The target was a bacterial endonuclease: MWFCYIVKCSDSSYYVGITKDLESRVSEHNAGYGSAYTAARRPVRLLWYEEHETRSSATKREGQIKRWRRAQKETLIAERSHSPV

The starting binder was a nanobody, numbered sequentially along its chain: QVQLVESGGRLVQTGGSLRLSCAASGDTLRNWKVGWFRQAPGKEREFVAAIVWIFDFTYYADSVAGRFTISRDNAKNTVALQMNSLKPEDTAIYYCAARQLRSPSREYAYWGQGTQVTVSS

Predicted complex (target, then binder):
């Protein structure tokens, strides 16, 4: 299982990424090993994720969301309850 | 491997409240997604609510949103479903189910036996 995810940074900005392990990846970000962007904006907090069967599908979704305006990301986060259960 | 046991189902009047509990054994629920499902006689089983334990992310079916609250109790390795403003349409057998968050399948693999909730007019 791959995950596409959104974290909220300490400056209220959003970071979008993919991973196979959400807990480990959020820990890496908060330890300063995730990315330069998030290392400078710790702590980060997971707000949203989506399950993907393949890395390719998760990567495509990541690229799509990264291009969105802030308001579109916020709509996605607010409607998290529509994710498959 | 995890074993799930539901409790708390009973007869209540319309407008009443009820709290269901799902106790897990065999594993901690830390790495699990836990859901409540229900099945009324003659109907297909339907999703009610879910929690992703480690992140405390909660999900609700539209039919119960604002009336039901799913929660976790870390100390007891349990998940609860608080049901308020109950309606006759909420009458069903309620099942607790679990899947590992990292599972390649989105299907819930582990199920409890169910607990009956009956809401009288």
């Amino acid at each position: 299982m791959w995950f596409c995810y959104i974290v909220k940074c300490s400056d209220s900005s959003y970071y979008v990424g993919i991973t196979k392990d959400l807990e480990s990846r959020v820990s890496e970000h908060n330890a300063g090993y995730g990315s330069a962007y998030t290392a400078a904006r710790r702590p980060v907090r997971l707000l949203w994720y989506e399950e993907h069967e393949t890395r390719s599908s998760a990567t495509k979704r990541e690229g799509q969301i990264k291009r969105w305006r802030r308001a579109q990301k916020e709509t996605l986060i607010a409607e998290r309850s529509h994710s498959p259960v | 491997q995890v074993q799930l046991v539901e409790s708390g189902g009973r007869l209540v009047q319309t407008g009443g409240s009820l709290r269901l509990s799902c106790a897990a054994s065999g594993d901690t629920l830390r790495n699990w997604k836990v859901g409540w499902f229900r099945q009324a006689p003659g109907k297909e089983r339907e999703f009610v609510a879910a929690i992703v334990w480690i992140f405390d992310f909660t999900y609700y079916a539209d039919s119960v949103a604002g009336r039901f609250t799913i929660s976790r109790d870390n100390a007891k390795n349990t998940v609860a479903l608080q049901m308020n403003s109950l309606k006759p349409e909420d009458t069903a057998i309620y099942y607790c189910a679990a899947r590992q968050l990292r599972s390649p399948s989105r299907e819930y693999a582990y199920w409890g036996q169910g607990t009956q909730v009956t809401v009288s007019s």

All structures and binding outcomes described here were computed rather than measured.

The first mutant combined Arg30→Glu, Phe57→His and Arg99→Thr in the binder and was computed to be highly unfavorable. Arg30 and Arg99 had formed salt bridges with target Glu23 and Glu51, respectively, while Phe57 had rested against target Leu46, Leu47, Trp48, Tyr49 and Arg80. The mutant could not be placed reliably, so charge repulsion and lost packing remained only possible causes.

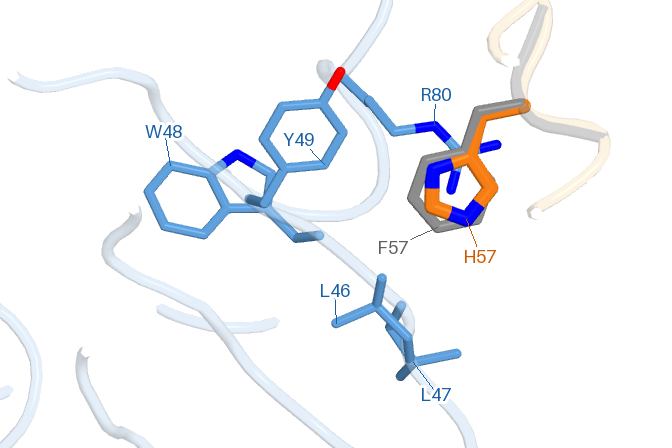
Phe57→His is overlaid on the parent's pose near target Leu46 to Tyr49 and Arg80, with the old side chain gray, the new one orange and target residues blue. The close-ups each come from a single predicted structure, whose polar contacts are dashed; a bond that most other predictions lack is treated as absent in the text.

Asn31→Thr, in CDR1, left computed binding about the same and was not retained. Both side chains only grazed target Glu23.

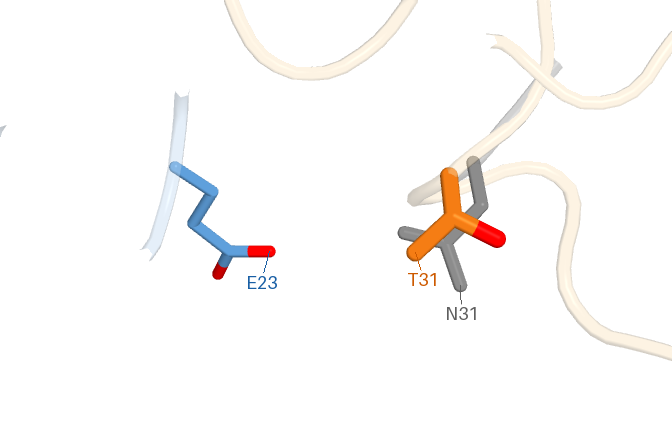
Asn31→Thr is shown beside target Glu23.

Lys33→Met, also in CDR1, was strongly disfavored by the calculation. The lysine had made only marginal contact with target Tyr49, Pro84 and Val85, which did not explain so large an effect, and the mutant's binding mode was uncertain.

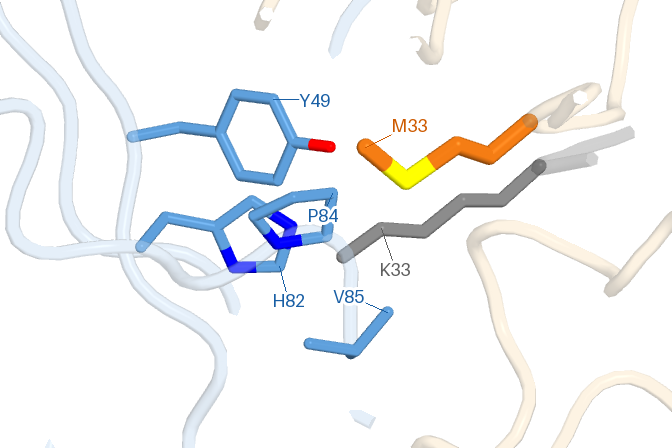
Lys33→Met is shown with target Tyr49, His82, Pro84 and Val85.

With Arg106→Leu in CDR3, computed binding went down sharply. The arginine had lain against target Glu51, forming a salt bridge with its side chain and a hydrogen bond with its backbone. A leucine side chain can make neither bond, which probably explained the loss, although no dependable complex was obtained.

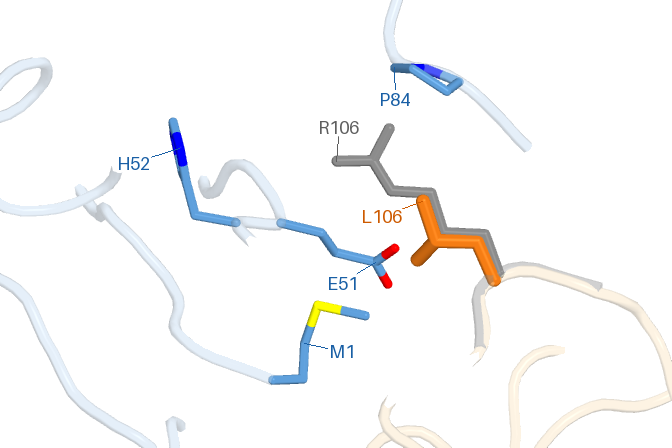
Arg106→Leu is overlaid on the parent's pose near target Met1, Glu51, His52 and Pro84.

The predicted effect of Val52→Ser with Leu101→Val was strongly negative. Val52 in CDR2 had packed against target Tyr49, and Leu101 in CDR3 had brushed target Phe3, Tyr49 and Glu51. Both substitutions may have withdrawn nonpolar surface from this aromatic patch, but the mutant's position was unresolved.

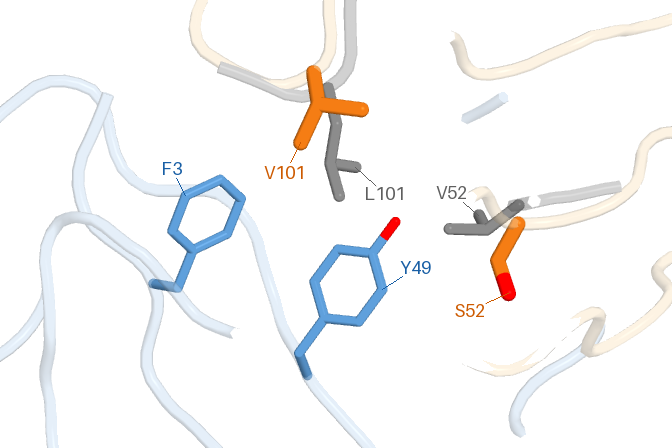
Val52→Ser and Leu101→Val are overlaid on the parent's pose near target Phe3 and Tyr49.

A mutant carrying Phe57→Ile, Tyr59→Asp and Ser103→His was expected to be a weaker binder. It gave up two CDR2 rings that had lain against target Arg80, whereas Ser103 had scarcely reached target Met1. Lost aromatic packing was a plausible cause, though the new contacts could not be established.

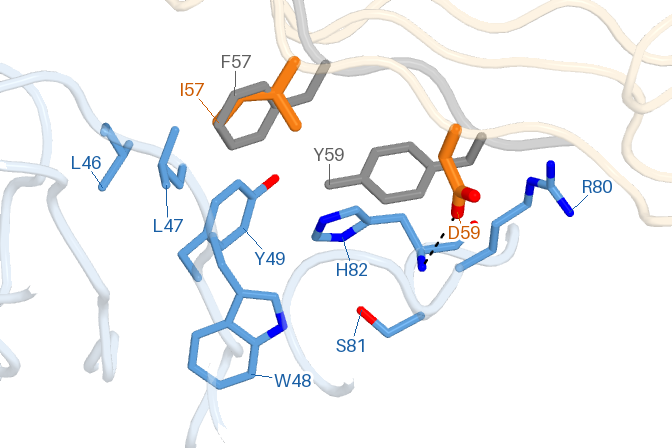
Phe57→Ile and Tyr59→Asp are shown with target Leu46 to Tyr49 and Arg80 to His82.

Lys33→Arg was computed to be roughly neutral, so the starting design remained the parent sequence. The arginine gained a hydrogen bond to the backbone of target Ser83, but binder Phe55 and Arg102 lost their packing against target Glu23 and Asp21, respectively. These changes may have offset each other.

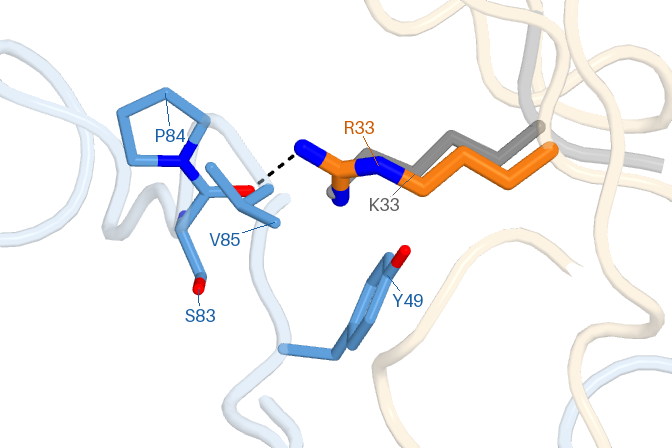
Lys33→Arg is shown with target Tyr49, Ser83, Pro84 and Val85.

The combination of Lys33→Ile, Phe57→Leu and Arg102→Lys was favored by the calculation and became the parent sequence. Ile33 made a nonpolar contact with target Val85, which lysine had only skimmed. Leu57 kept the contacts with target Leu47, Tyr49 and Arg80 but not Leu46 or Trp48, and Lys102 preserved the salt bridge to target Asp21. Binder Phe55 also reached target Val26. The hydrophobic fit may have improved, but no single substitution could be credited.

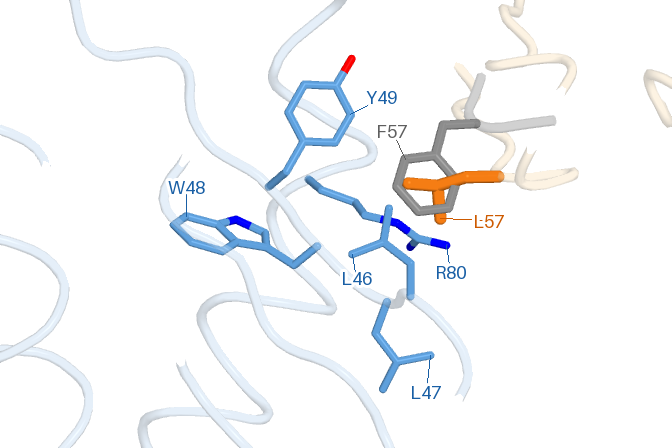
Phe57→Leu is shown with target Leu46 to Tyr49 and Arg80.

With Asn31→Gly and Ile54→Thr, computed binding went up markedly, and both were carried forward. Thr54 in CDR2 kept isoleucine's packing against target Glu23 and added a hydrogen bond to it, while Gly31 stayed peripheral. Binder Leu101 also settled against target Leu22. A hydroxyl plausibly suited the carboxylate better than a hydrocarbon did, although the two substitutions were not tested separately.

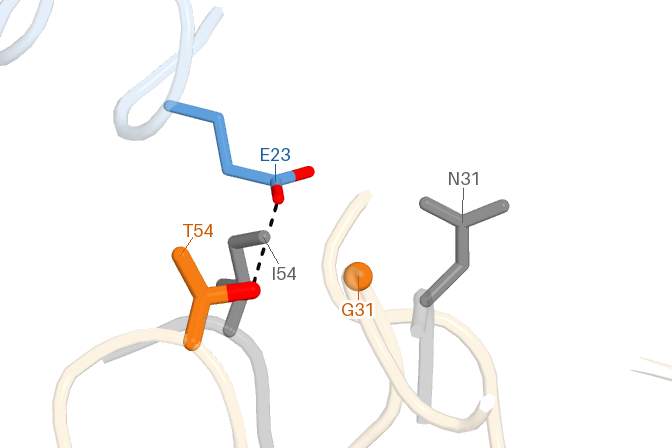
Asn31→Gly and Ile54→Thr are shown beside target Glu23.

On this new parent sequence, Phe55→Tyr in CDR2 was computed to be very unfavorable. The phenylalanine had nestled among target Leu22, Glu23, Val26 and Leu46. Tyrosine hydrogen-bonded to the Glu23 backbone but lost Leu22, and binder Thr54 no longer packed against Glu23. The hydroxyl appeared to disturb a close, largely nonpolar fit, and contacts gained by binder Leu57 and Arg106 did not compensate.

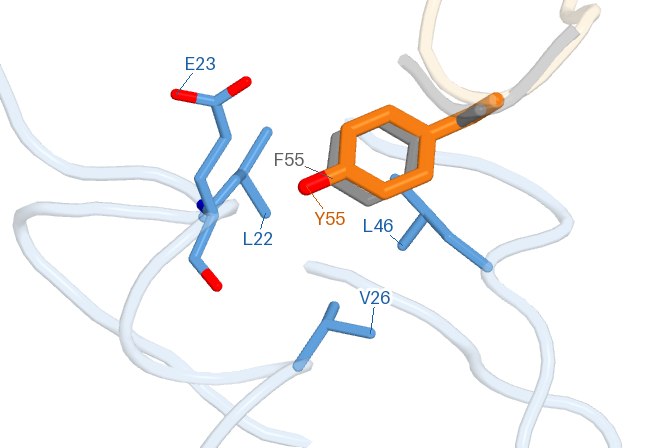
Phe55→Tyr is shown with target Leu22, Glu23, Val26 and Leu46.

The calculation strongly disfavored Arg30→Lys, Thr54→Asn and Phe55→Glu together. In the parent sequence, Arg30 had made only slight contact with target Glu23, while Thr54 had bonded to it. No trustworthy arrangement emerged, but replacing the Phe55 ring with a negative charge probably suited neither that glutamate nor the neighboring hydrophobic patch.

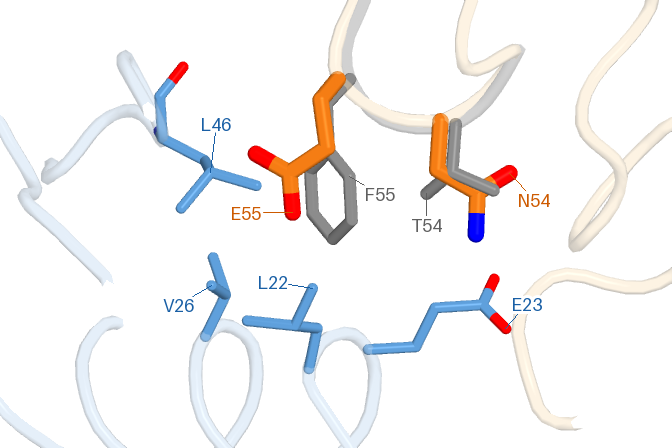
Thr54→Asn and Phe55→Glu are overlaid on the parent's pose near target Leu22, Glu23, Val26 and Leu46.

Pro104→Val in CDR3 had no appreciable predicted effect and was not kept. Both residues sat at the fringe of the interface, just within reach of target Met1.

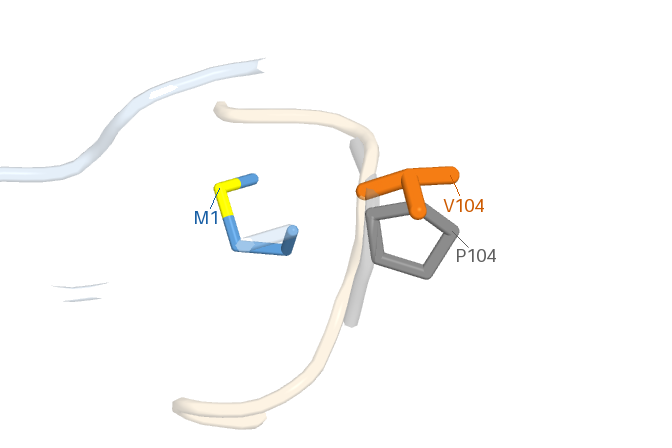
Pro104→Val is shown beside target Met1.

The mutant with Thr54→Leu, Gln100→Leu and Glu107→Lys was expected to be a much weaker binder. Leu54 still lay against target Glu23 but lacked the hydrogen bond, and binder Leu101 lost its packing with target Leu22. Binder positions 100 and 107 made no persistent target contact before or after, which pointed to position 54 without excluding indirect effects on CDR3.

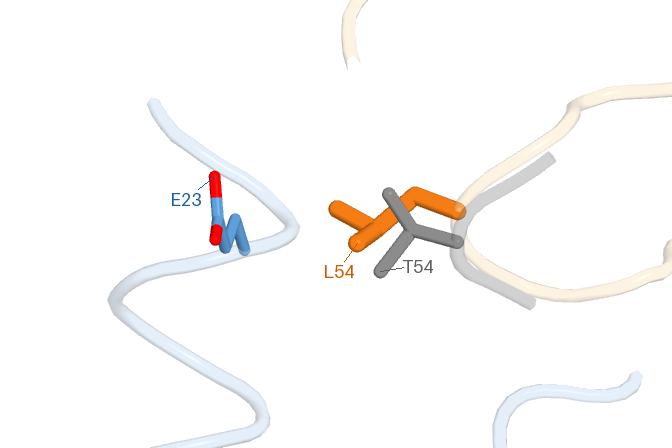
Thr54→Leu is shown beside target Glu23.

Val52→Gly, Ser103→Leu and Glu107→Gln together had a large negative predicted effect. Of the three original residues, only Val52 had made a substantial contact, with target Tyr49. Removing its side chain was a likely contributor, although the mutant's orientation could not be determined.

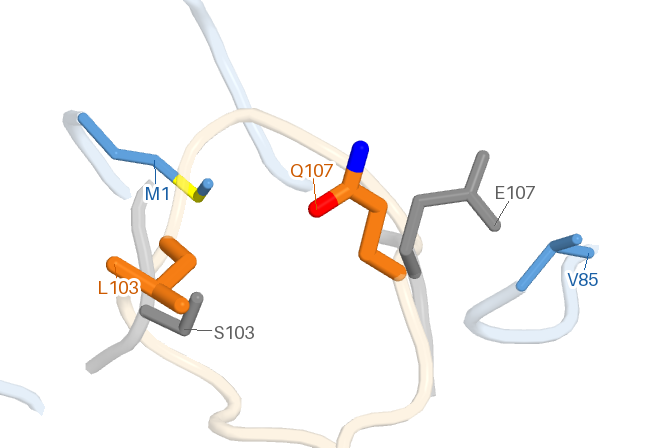
Ser103→Leu and Glu107→Gln are overlaid on the parent's pose near target Met1 and Val85.

With Gly31→Arg and Thr54→Phe, computed binding went down. Arg31 gained a salt bridge to target Glu23, while Phe54 leaned on that glutamate without a hydrogen bond. The result again suggested that a small hydrogen-bonding side chain suited position 54 better than a bulky nonpolar one.

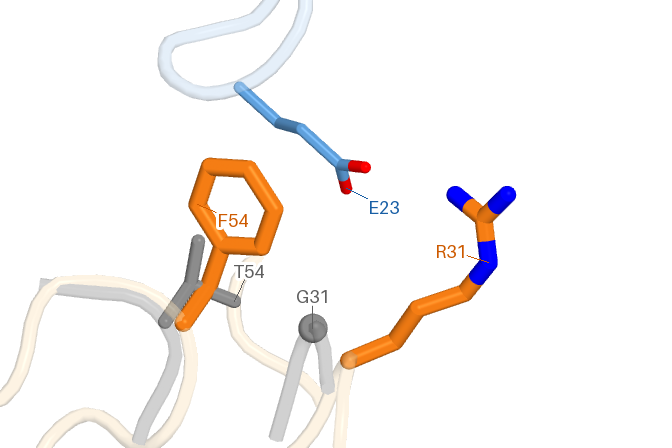
Gly31→Arg and Thr54→Phe are shown beside target Glu23.

Val52→Ala alone was computed to be unfavorable. Alanine hardly reached target Tyr49, although binder Leu57 gained contact with target Leu46. Together with the serine and glycine mutants, this suggested that valine's nonpolar bulk was needed against the ring.

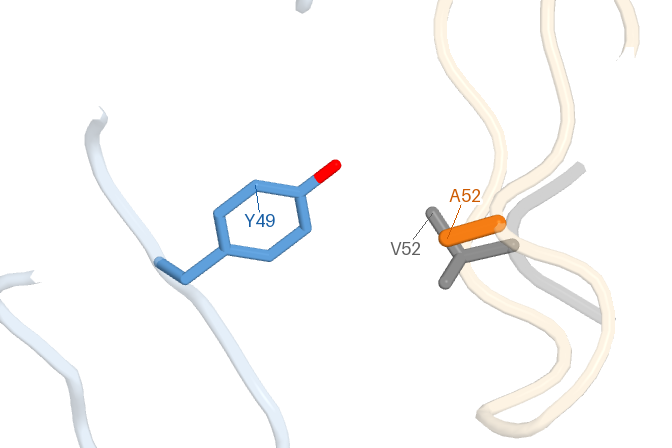
Val52→Ala is shown beside target Tyr49.

For Arg99→His in CDR3, the predicted effect was positive, and the substitution was retained. The arginine's salt bridge to target Glu51 gave way to histidine packing against target Val85. Binder Phe47 and Ala50 gained contacts with target His82 and Pro84, respectively, and binder Tyr60 formed a backbone-to-backbone hydrogen bond with target Arg80. The shorter side chain may have let the target's C-terminal loop settle more closely against the nanobody.

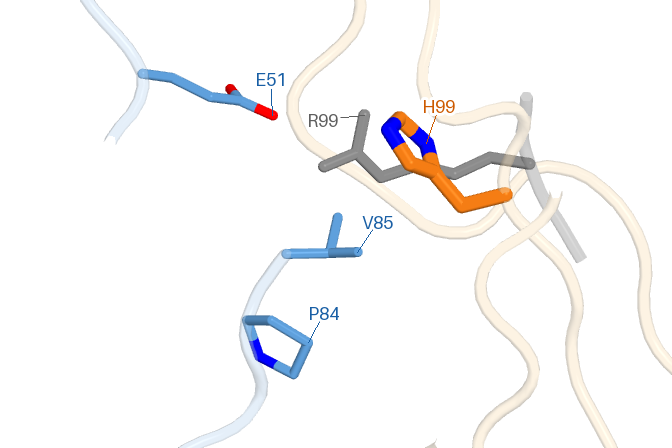
Arg99→His is shown with target Glu51, Pro84 and Val85.

The best design overall carried Asn31→Gly, Lys33→Ile, Ile54→Thr, Phe57→Leu, Arg99→His and Arg102→Lys, and was expected to be a much stronger binder than the starting nanobody: QVQLVESGGRLVQTGGSLRLSCAASGDTLRGWIVGWFRQAPGKEREFVAAIVWTFDLTYYADSVAGRFTISRDNAKNTVALQMNSLKPEDTAIYYCAAHQLKSPSREYAYWGQGTQVTVSS

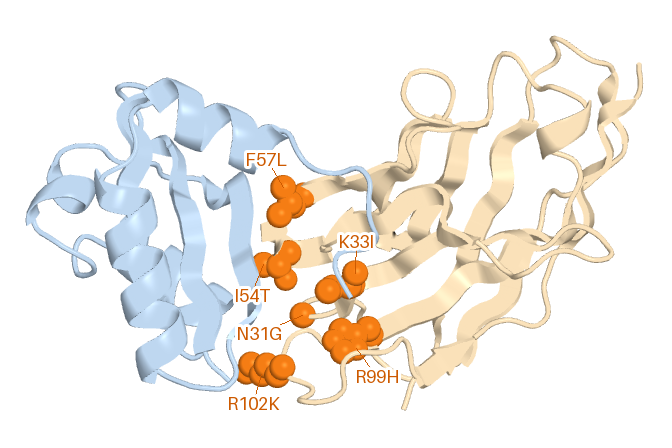
The final complex is shown with the target pale blue, the binder pale orange and the side chains that differ from the start as orange spheres.

Taken together, the predictions favored a closely fitted nonpolar core. Binder Phe55 covered the patch formed by target Leu22, Val26 and Leu46, while the aliphatic binder residues Val52, Leu57 and Leu101 gathered around target Tyr49. The target loop from Arg80 to Val85 was best accommodated by packing from binder Ile33, Phe47, Tyr59, His99 and Tyr108, supported by backbone hydrogen bonds. The target's acidic residues were matched with polar partners: a small hydrogen-bond donor at binder position 54 for Glu23, a positive charge at 102 for Asp21, and arginine at 106 for Glu51.

Single substitutions indicated that predicted binding suffered from shrinking Val52, adding a hydroxyl to Phe55, replacing Arg106 with leucine or placing methionine at position 33. Combined substitutions argued more tentatively against large nonpolar residues at 54 and acidic residues at 30, 55 or 59. An added hydrogen bond or salt bridge was not sufficient in itself, and the predictions favored designs that gained contacts while preserving the fit around target Leu22, Glu23 and Tyr49.